Fitting an antibody to Bacterio-opsin activator

The site on Bacterio-opsin activator poses a mixed chemical problem. Its largely helical surface sets oily phenylalanines among glutamates, glutamines and an arginine, so a binder has to cover nonpolar atoms while compensating polar groups for the water they lose.

The target sequence is: MPDPSTLRDSTQIVLAASELDGLREQLESEFTVTVFPLEHDGEEEYVRIIGSPVVIQEVAQFLTRNGVDLP

The binder is an antibody Fv with a heavy chain (HC) and a light chain (LC), and it starts as: VH: QVQLVQSGAEVKKPGASVKVSCKAFGYTFTSNYIHWVRQAPGQGLEWVGWINAYSGRTNYAQKFQGRVTMTRDTSISTAYMELSRLRSDDTAVYYCARDRITDPESMIWGQGTMVTVSS VL: DIQMTQSPSSVSASVGDRVTIACRASESVSNYVNWYQQRPGKAPQLLIYAADKLKSGVPSRFSGSGSGTDFTLTINSLQPEDFATYYCQQDFGKSLTFGGGTKLEIK

In silico complex, binder last:
Amino acid sequence: MPDPSTLRDSTQIVLAASELDGLREQLESEFTVTVFPLEHDGEEEYVRIIGSPVVIQEVAQFLTRNGVDLP
Amino acid sequence: QVQLVQSGAEVKKPGASVKVSCKAFGYTFTSNYIHWVRQAPGQGLEWVGWINAYSGRTNYAQKFQGRVTMTRDTSISTAYMELSRLRSDDTAVYYCARDRITDPESMIWGQGTMVTVSS
Amino acid sequence: DIQMTQSPSSVSASVGDRVTIACRASESVSNYVNWYQQRPGKAPQLLIYAADKLKSGVPSRFSGSGSGTDFTLTINSLQPEDFATYYCQQDFGKSLTFGGGTKLEIK
């Protein structure tokens, strides 16, 4: 599990890829973000969601509405 | 223009079910959430649940778990709320409301549907 | 579910007065709080989103503030058309909740 202090700032959210199951298509089509793979050597895959401060706040609201716990 | 139009008033007996529709005009239906909010006579607003029009996923207020079902038909841009095992304290105006997380000030409300439950 | 406690439940005020309505969340909701105005017999209308942002077309006498758990709606220089009921609403997490409402009566 990545260090909690690196999981979120005003321009990014880092979370397990499994947290986006069933959400990723809507996220990428409706929000102006780029999603990158992170962590190549662990069993659990992580992703980084990158966008402007306003968009990242909107993404956070979208994810928490869908039950994703955010850092 | 952007508009939500709801089905007409319903009168029901206790124990029955009601299904209210909410038809969307003038926007891309699948990019938004539809909320259902009710208001009993003389009372405040009570959130019933939402449906994600894109995915069809739902979340219901704990009070309504097991009695409410929300669906949508994307081919006719219409959301539905069905409430079962009705009782007199379900008497209320039921509103649908659209929100869009990427455009929060674009929220709109339907005109409301009066559901009366009486013996 | 997150509870939203709104106060007062009603207020009677005169045209020109300043009115402040408070809302407290049972846990932090960041700035995900909306304020609505509802006139008798009408659907609610959005006034303020994200705690402090006025919807386009809302008069500047309305303002919102707060973050975390404590939020306020302020109406400066109350007008006759402001007779309505006001609701706060949190939009943090999976579920939404409304405050109990504040009925504003104008003398």

Nothing here is measured in an assay; all structures and effects on binding are model predictions. Numbering runs sequentially along each chain rather than by an antibody scheme, and binder residues carry HC or LC. A script chooses the edits, and each mutant is compared with the reference, the best design so far.

At the start, HC Y33 and HC W50 lie against target R65, which forms salt bridges with HC D99 and LC D91. HC I101 reaches target F31 and F62, HC Y54 meets target E25 and Q26, and LC Y32 covers target Q57 and Q61.

What does HC I101T do in CDR-H3? Result: the mutant is predicted to bind far worse. Isoleucine nestles against target F31, E58, Q61, F62 and R65, whereas the threonine version cannot be placed reliably on the target. A smaller, more polar side chain probably makes a poor partner for the phenylalanine rings. The starting design remains the reference.

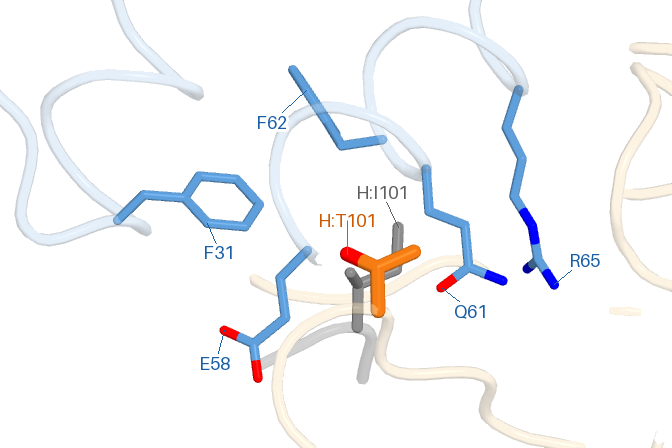
HC I101T, with the old side chain in gray, the new one in orange, and target F31, E58, Q61, F62 and R65 in blue. Each close-up shows one of several predicted models, with close polar atoms joined by dashes; the discussion ignores those that don't recur across predictions.

How does LC Y32S fare in CDR-L1? Result: it is predicted to bind worse and is dropped. Tyrosine rests on target Q57 and Q61 and hydrogen-bonds to the Q57 backbone, while the short serine holds no lasting contact. The LC N31 hydrogen bond to target Q57 and the LC D91 salt bridge to target R65 also disappear, suggesting that the ring helps position its neighbours.

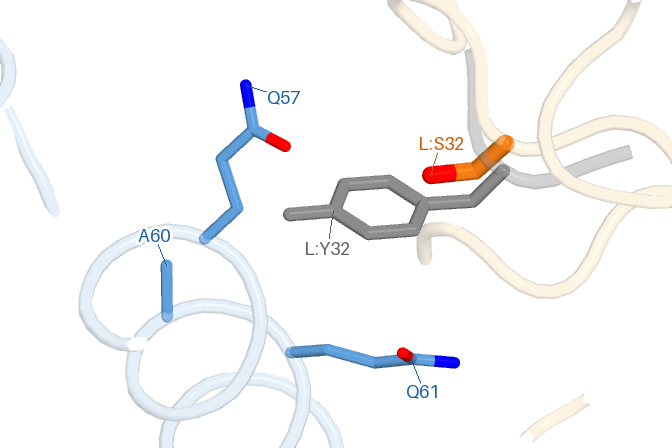
LC Y32S beside target Q57, A60 and Q61.

What about HC H35Y in CDR-H1? Result: predicted binding is worse, so histidine stays. Histidine only grazes target R65, and tyrosine finds no consistent contact. So small a difference does not explain the loss, though the larger ring may crowd nearby binder residues.

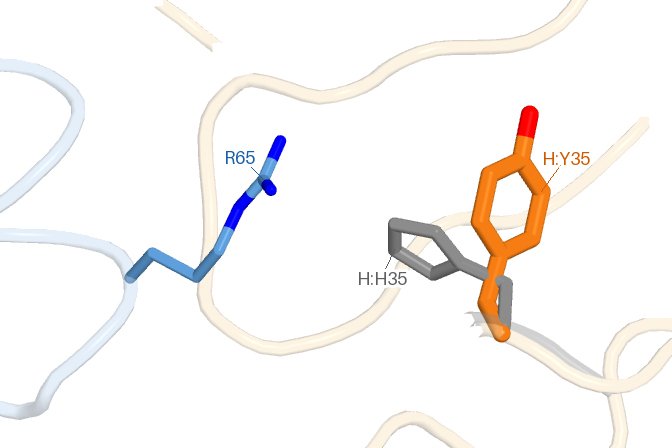
HC H35Y shown with target R65.

What happens when HC Y33F removes a hydroxyl from CDR-H1? Result: this mutant is predicted to bind better and becomes the reference. Tyrosine leans on target R65 and hydrogen-bonds to target N66. Phenylalanine gives up that bond, keeps the arginine contact and adds target F62. Nonpolar packing appears to be worth more here than the hydrogen bond, perhaps because a hydroxyl must shed water to enter the interface.

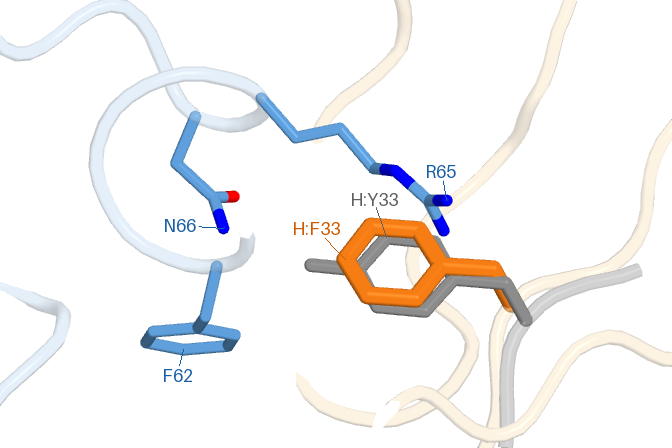
HC Y33F with target F62, R65 and N66.

How does CDR-L3 respond to LC G93I? Result: the mutant is predicted to bind far worse, and glycine is kept. Glycine just brushes target T64 and R65, and with isoleucine there is no trustworthy bound arrangement. The loop may lack room for a branched side chain, or need a backbone shape that glycine adopts more easily.

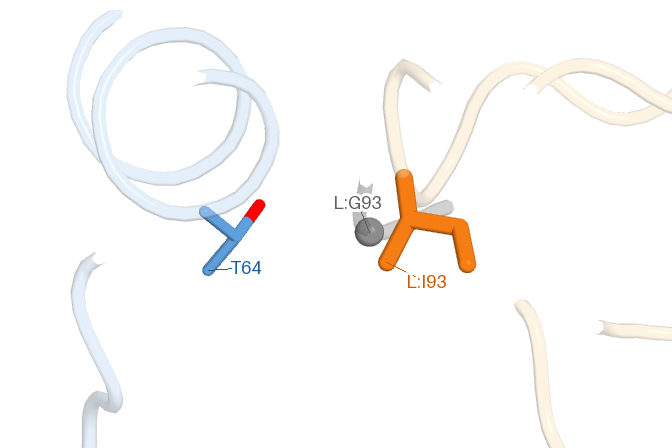
LC G93I laid onto the earlier design's pose, with target T64.

What comes of HC I101L, which moves a branch point in CDR-H3? Result: predicted binding is about the same, and the reference stands. Leucine retains target F31, Q61, F62 and R65 but loses E58, while HC S31 picks up contact with target E30. The position seems to accept either shape of a medium-sized hydrocarbon.

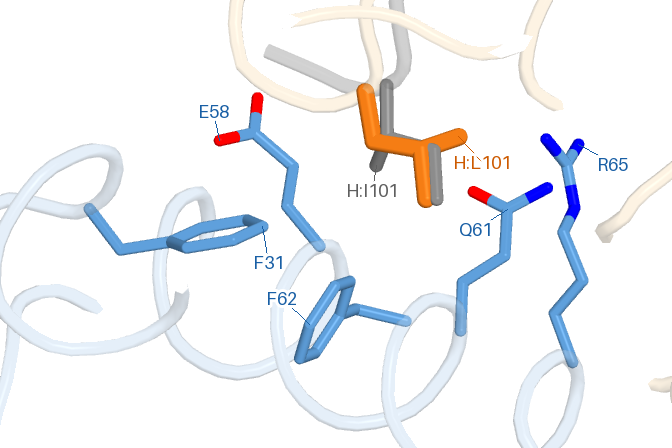
HC I101L among target F31, E58, Q61, F62 and R65.

And HC I101W, at the same position? Result: it is predicted to bind far worse and is discarded. Isoleucine's fit around target F31 and F62 gives way to a complex that cannot be modelled with confidence. Tryptophan is probably too bulky. Taken with threonine and leucine, it suggests that both size and nonpolar character matter.

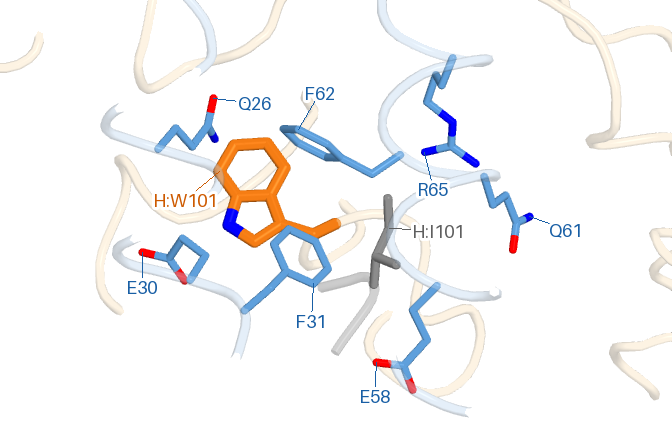
HC I101W with target Q26, E30, F31, E58, Q61, F62 and R65.

What does HC R57S change in CDR-H2? Result: predicted binding is essentially unchanged, so arginine remains. Its hydrogen bond to the backbone of target N66 dwindles to a glancing touch from serine. That bond apparently contributes little overall, possibly because holding a long, flexible side chain still has its own cost.

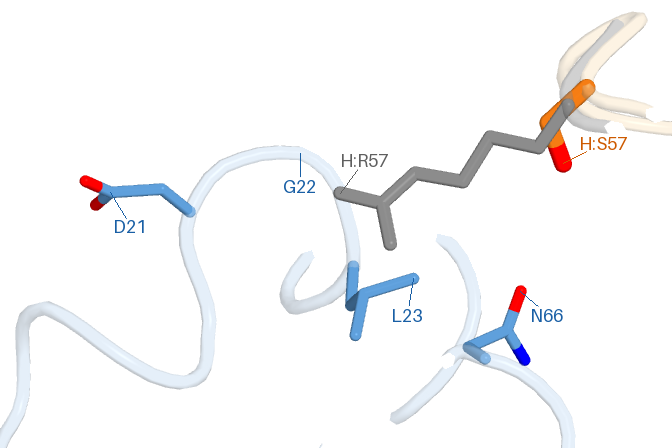
HC R57S near target D21, G22, L23 and N66.

How does HC D99S play out in CDR-H3? Result: the mutant is predicted to bind far worse and is set aside. Aspartate forms a salt bridge with target R65, and the serine version yields no dependable pose. An arginine surrounded by binder side chains has limited access to water, so it probably needs this countercharge, which serine cannot supply.

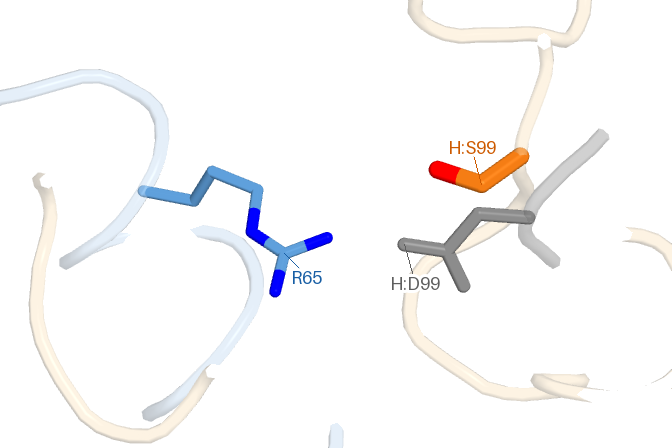
HC D99S alongside target R65.

What if LC G93Y puts a ring into CDR-L3? Result: predicted binding is far worse, and glycine stays. Its faint contact with target T64 and R65 is replaced by an uncertain pose. Both a branched and an aromatic side chain now fare badly here, consistent with either tight space or a backbone that needs glycine.

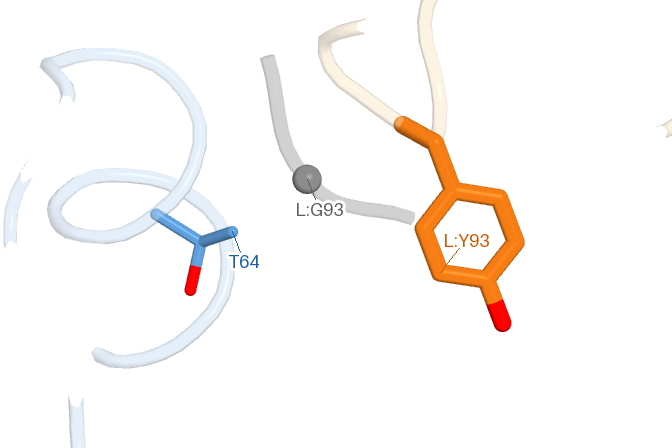
LC G93Y shown with target T64.

What follows from HC N32G in CDR-H1? Result: the mutant is predicted to bind better, and the edit joins HC Y33F in the reference. Asparagine has no persistent contact with the target, while glycine lightly touches target Q26 and E30. Those contacts hardly account for the gain, but losing the side chain may let the loop settle closer to the helix.

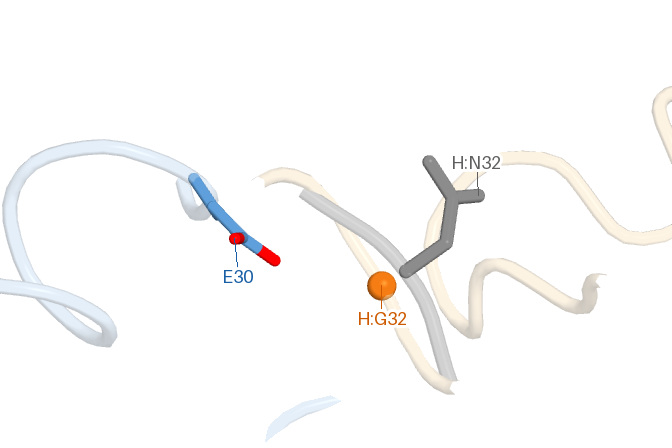
HC N32G next to target E30.

How does LC Y32S behave on this updated reference? Result: it is predicted to bind about the same and is not adopted. Serine again forfeits tyrosine's contacts with target Q57 and Q61, and LC D91 again loses its salt bridge. This time, however, no loss appears at LC N31, and HC T102 gains packing against target E58. The intervening HC edits may make the interface less dependent on this tyrosine, so an edit's cost can vary with its background.

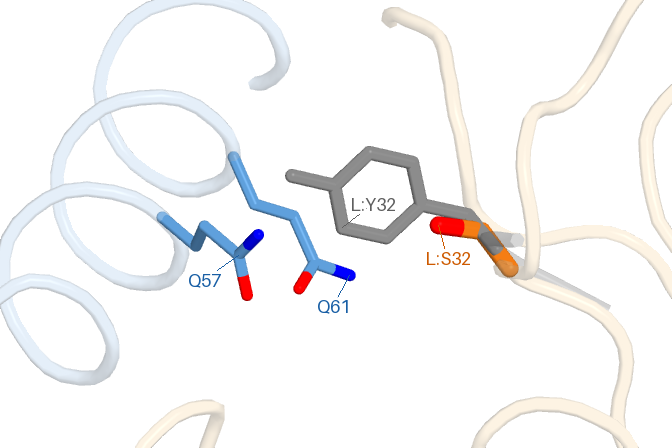
LC Y32S with target Q57 and Q61.

What does a positive charge do in CDR-H2, through HC Y54R? Result: this mutant is predicted to bind worse, and tyrosine is retained. The ring lies across target E25 and Q26, with a hydrogen bond to E25. Arginine keeps target Q26, hydrogen-bonds to target S29 and forms a salt bridge with target E30. Elsewhere, HC R57 gains a bond to the target D21 backbone, and LC Y32 loses its packing on target Q57. The new polar links, which compete with water, apparently do not repay the lost contacts.

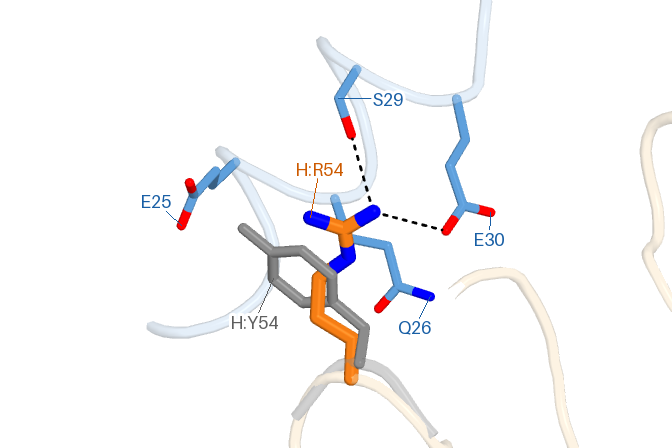
HC Y54R among target E25, Q26, S29 and E30.

What happens when HC T102S trims a methyl group from CDR-H3? Result: it is predicted to bind better and becomes the reference. Like threonine, serine sits against target F31, but it also hydrogen-bonds to the target E30 backbone. Further hydrogen bonds appear from the HC G32 backbone to target E30 and from HC H35 to target R65. The smaller side chain plausibly lets both loops seat more snugly.

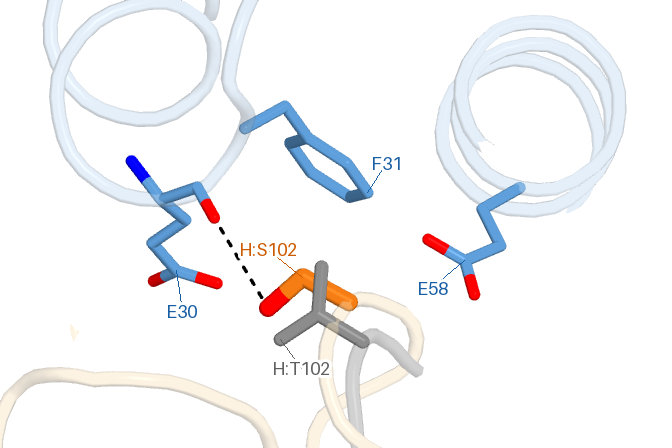
HC T102S beside target E30, F31 and E58.

How does LC K94H fare in CDR-L3? Result: predicted binding is about level, and lysine stays. Lysine rests against target G67, whereas histidine hydrogen-bonds to the target R65 backbone. One modest contact seems to substitute for another.

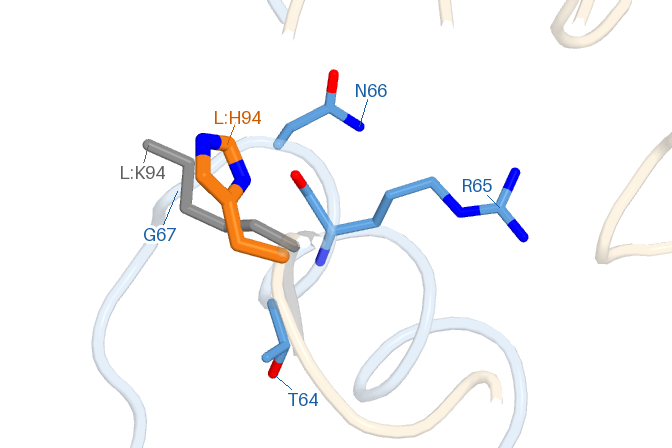
LC K94H with target T64, R65, N66 and G67.

The best design carries HC N32G, HC Y33F and HC T102S. It is predicted to bind far better than the start, with a confidently modelled interface.

Its sequence is: VH: QVQLVQSGAEVKKPGASVKVSCKAFGYTFTSGFIHWVRQAPGQGLEWVGWINAYSGRTNYAQKFQGRVTMTRDTSISTAYMELSRLRSDDTAVYYCARDRISDPESMIWGQGTMVTVSS VL: DIQMTQSPSSVSASVGDRVTIACRASESVSNYVNWYQQRPGKAPQLLIYAADKLKSGVPSRFSGSGSGTDFTLTINSLQPEDFATYYCQQDFGKSLTFGGGTKLEIK

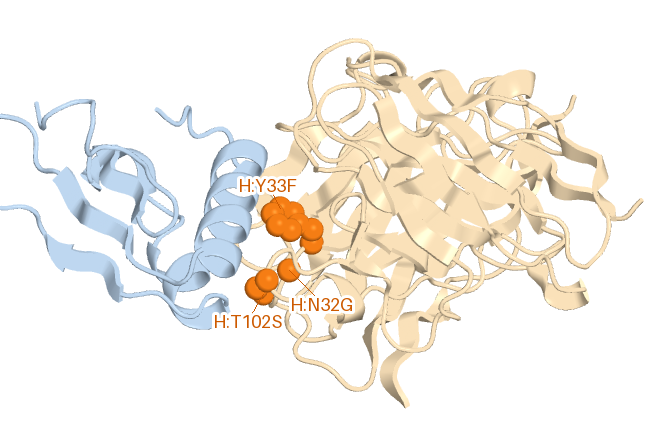
The whole final complex, with the target in pale blue, the binder in pale orange and the side chains that differ from the start as orange spheres.

The predictions favor a binder built around target R65 and the neighbouring F31 and F62. That means an acidic side chain at HC 99, a medium-sized aliphatic one such as isoleucine or leucine at HC 101, and phenylalanine over tyrosine at HC 33. HC H35, HC W50 and LC D91 complete the arginine's surroundings, although the latter two are untested by edits. Near target E30, the predictions favor small residues, glycine at HC 32 and serine at HC 102, while tyrosine at HC 54 suits target E25 and Q26.

HC 57 and LC 94 tolerate the replacements tried, and the value of LC Y32 depends on the background. The predictions argue most strongly against bulk at LC G93, a small polar or very large residue at HC 101, and loss of the charge at HC 99. They also disfavor tyrosine at HC 35 and arginine at HC 54, even though that arginine brings a new salt bridge.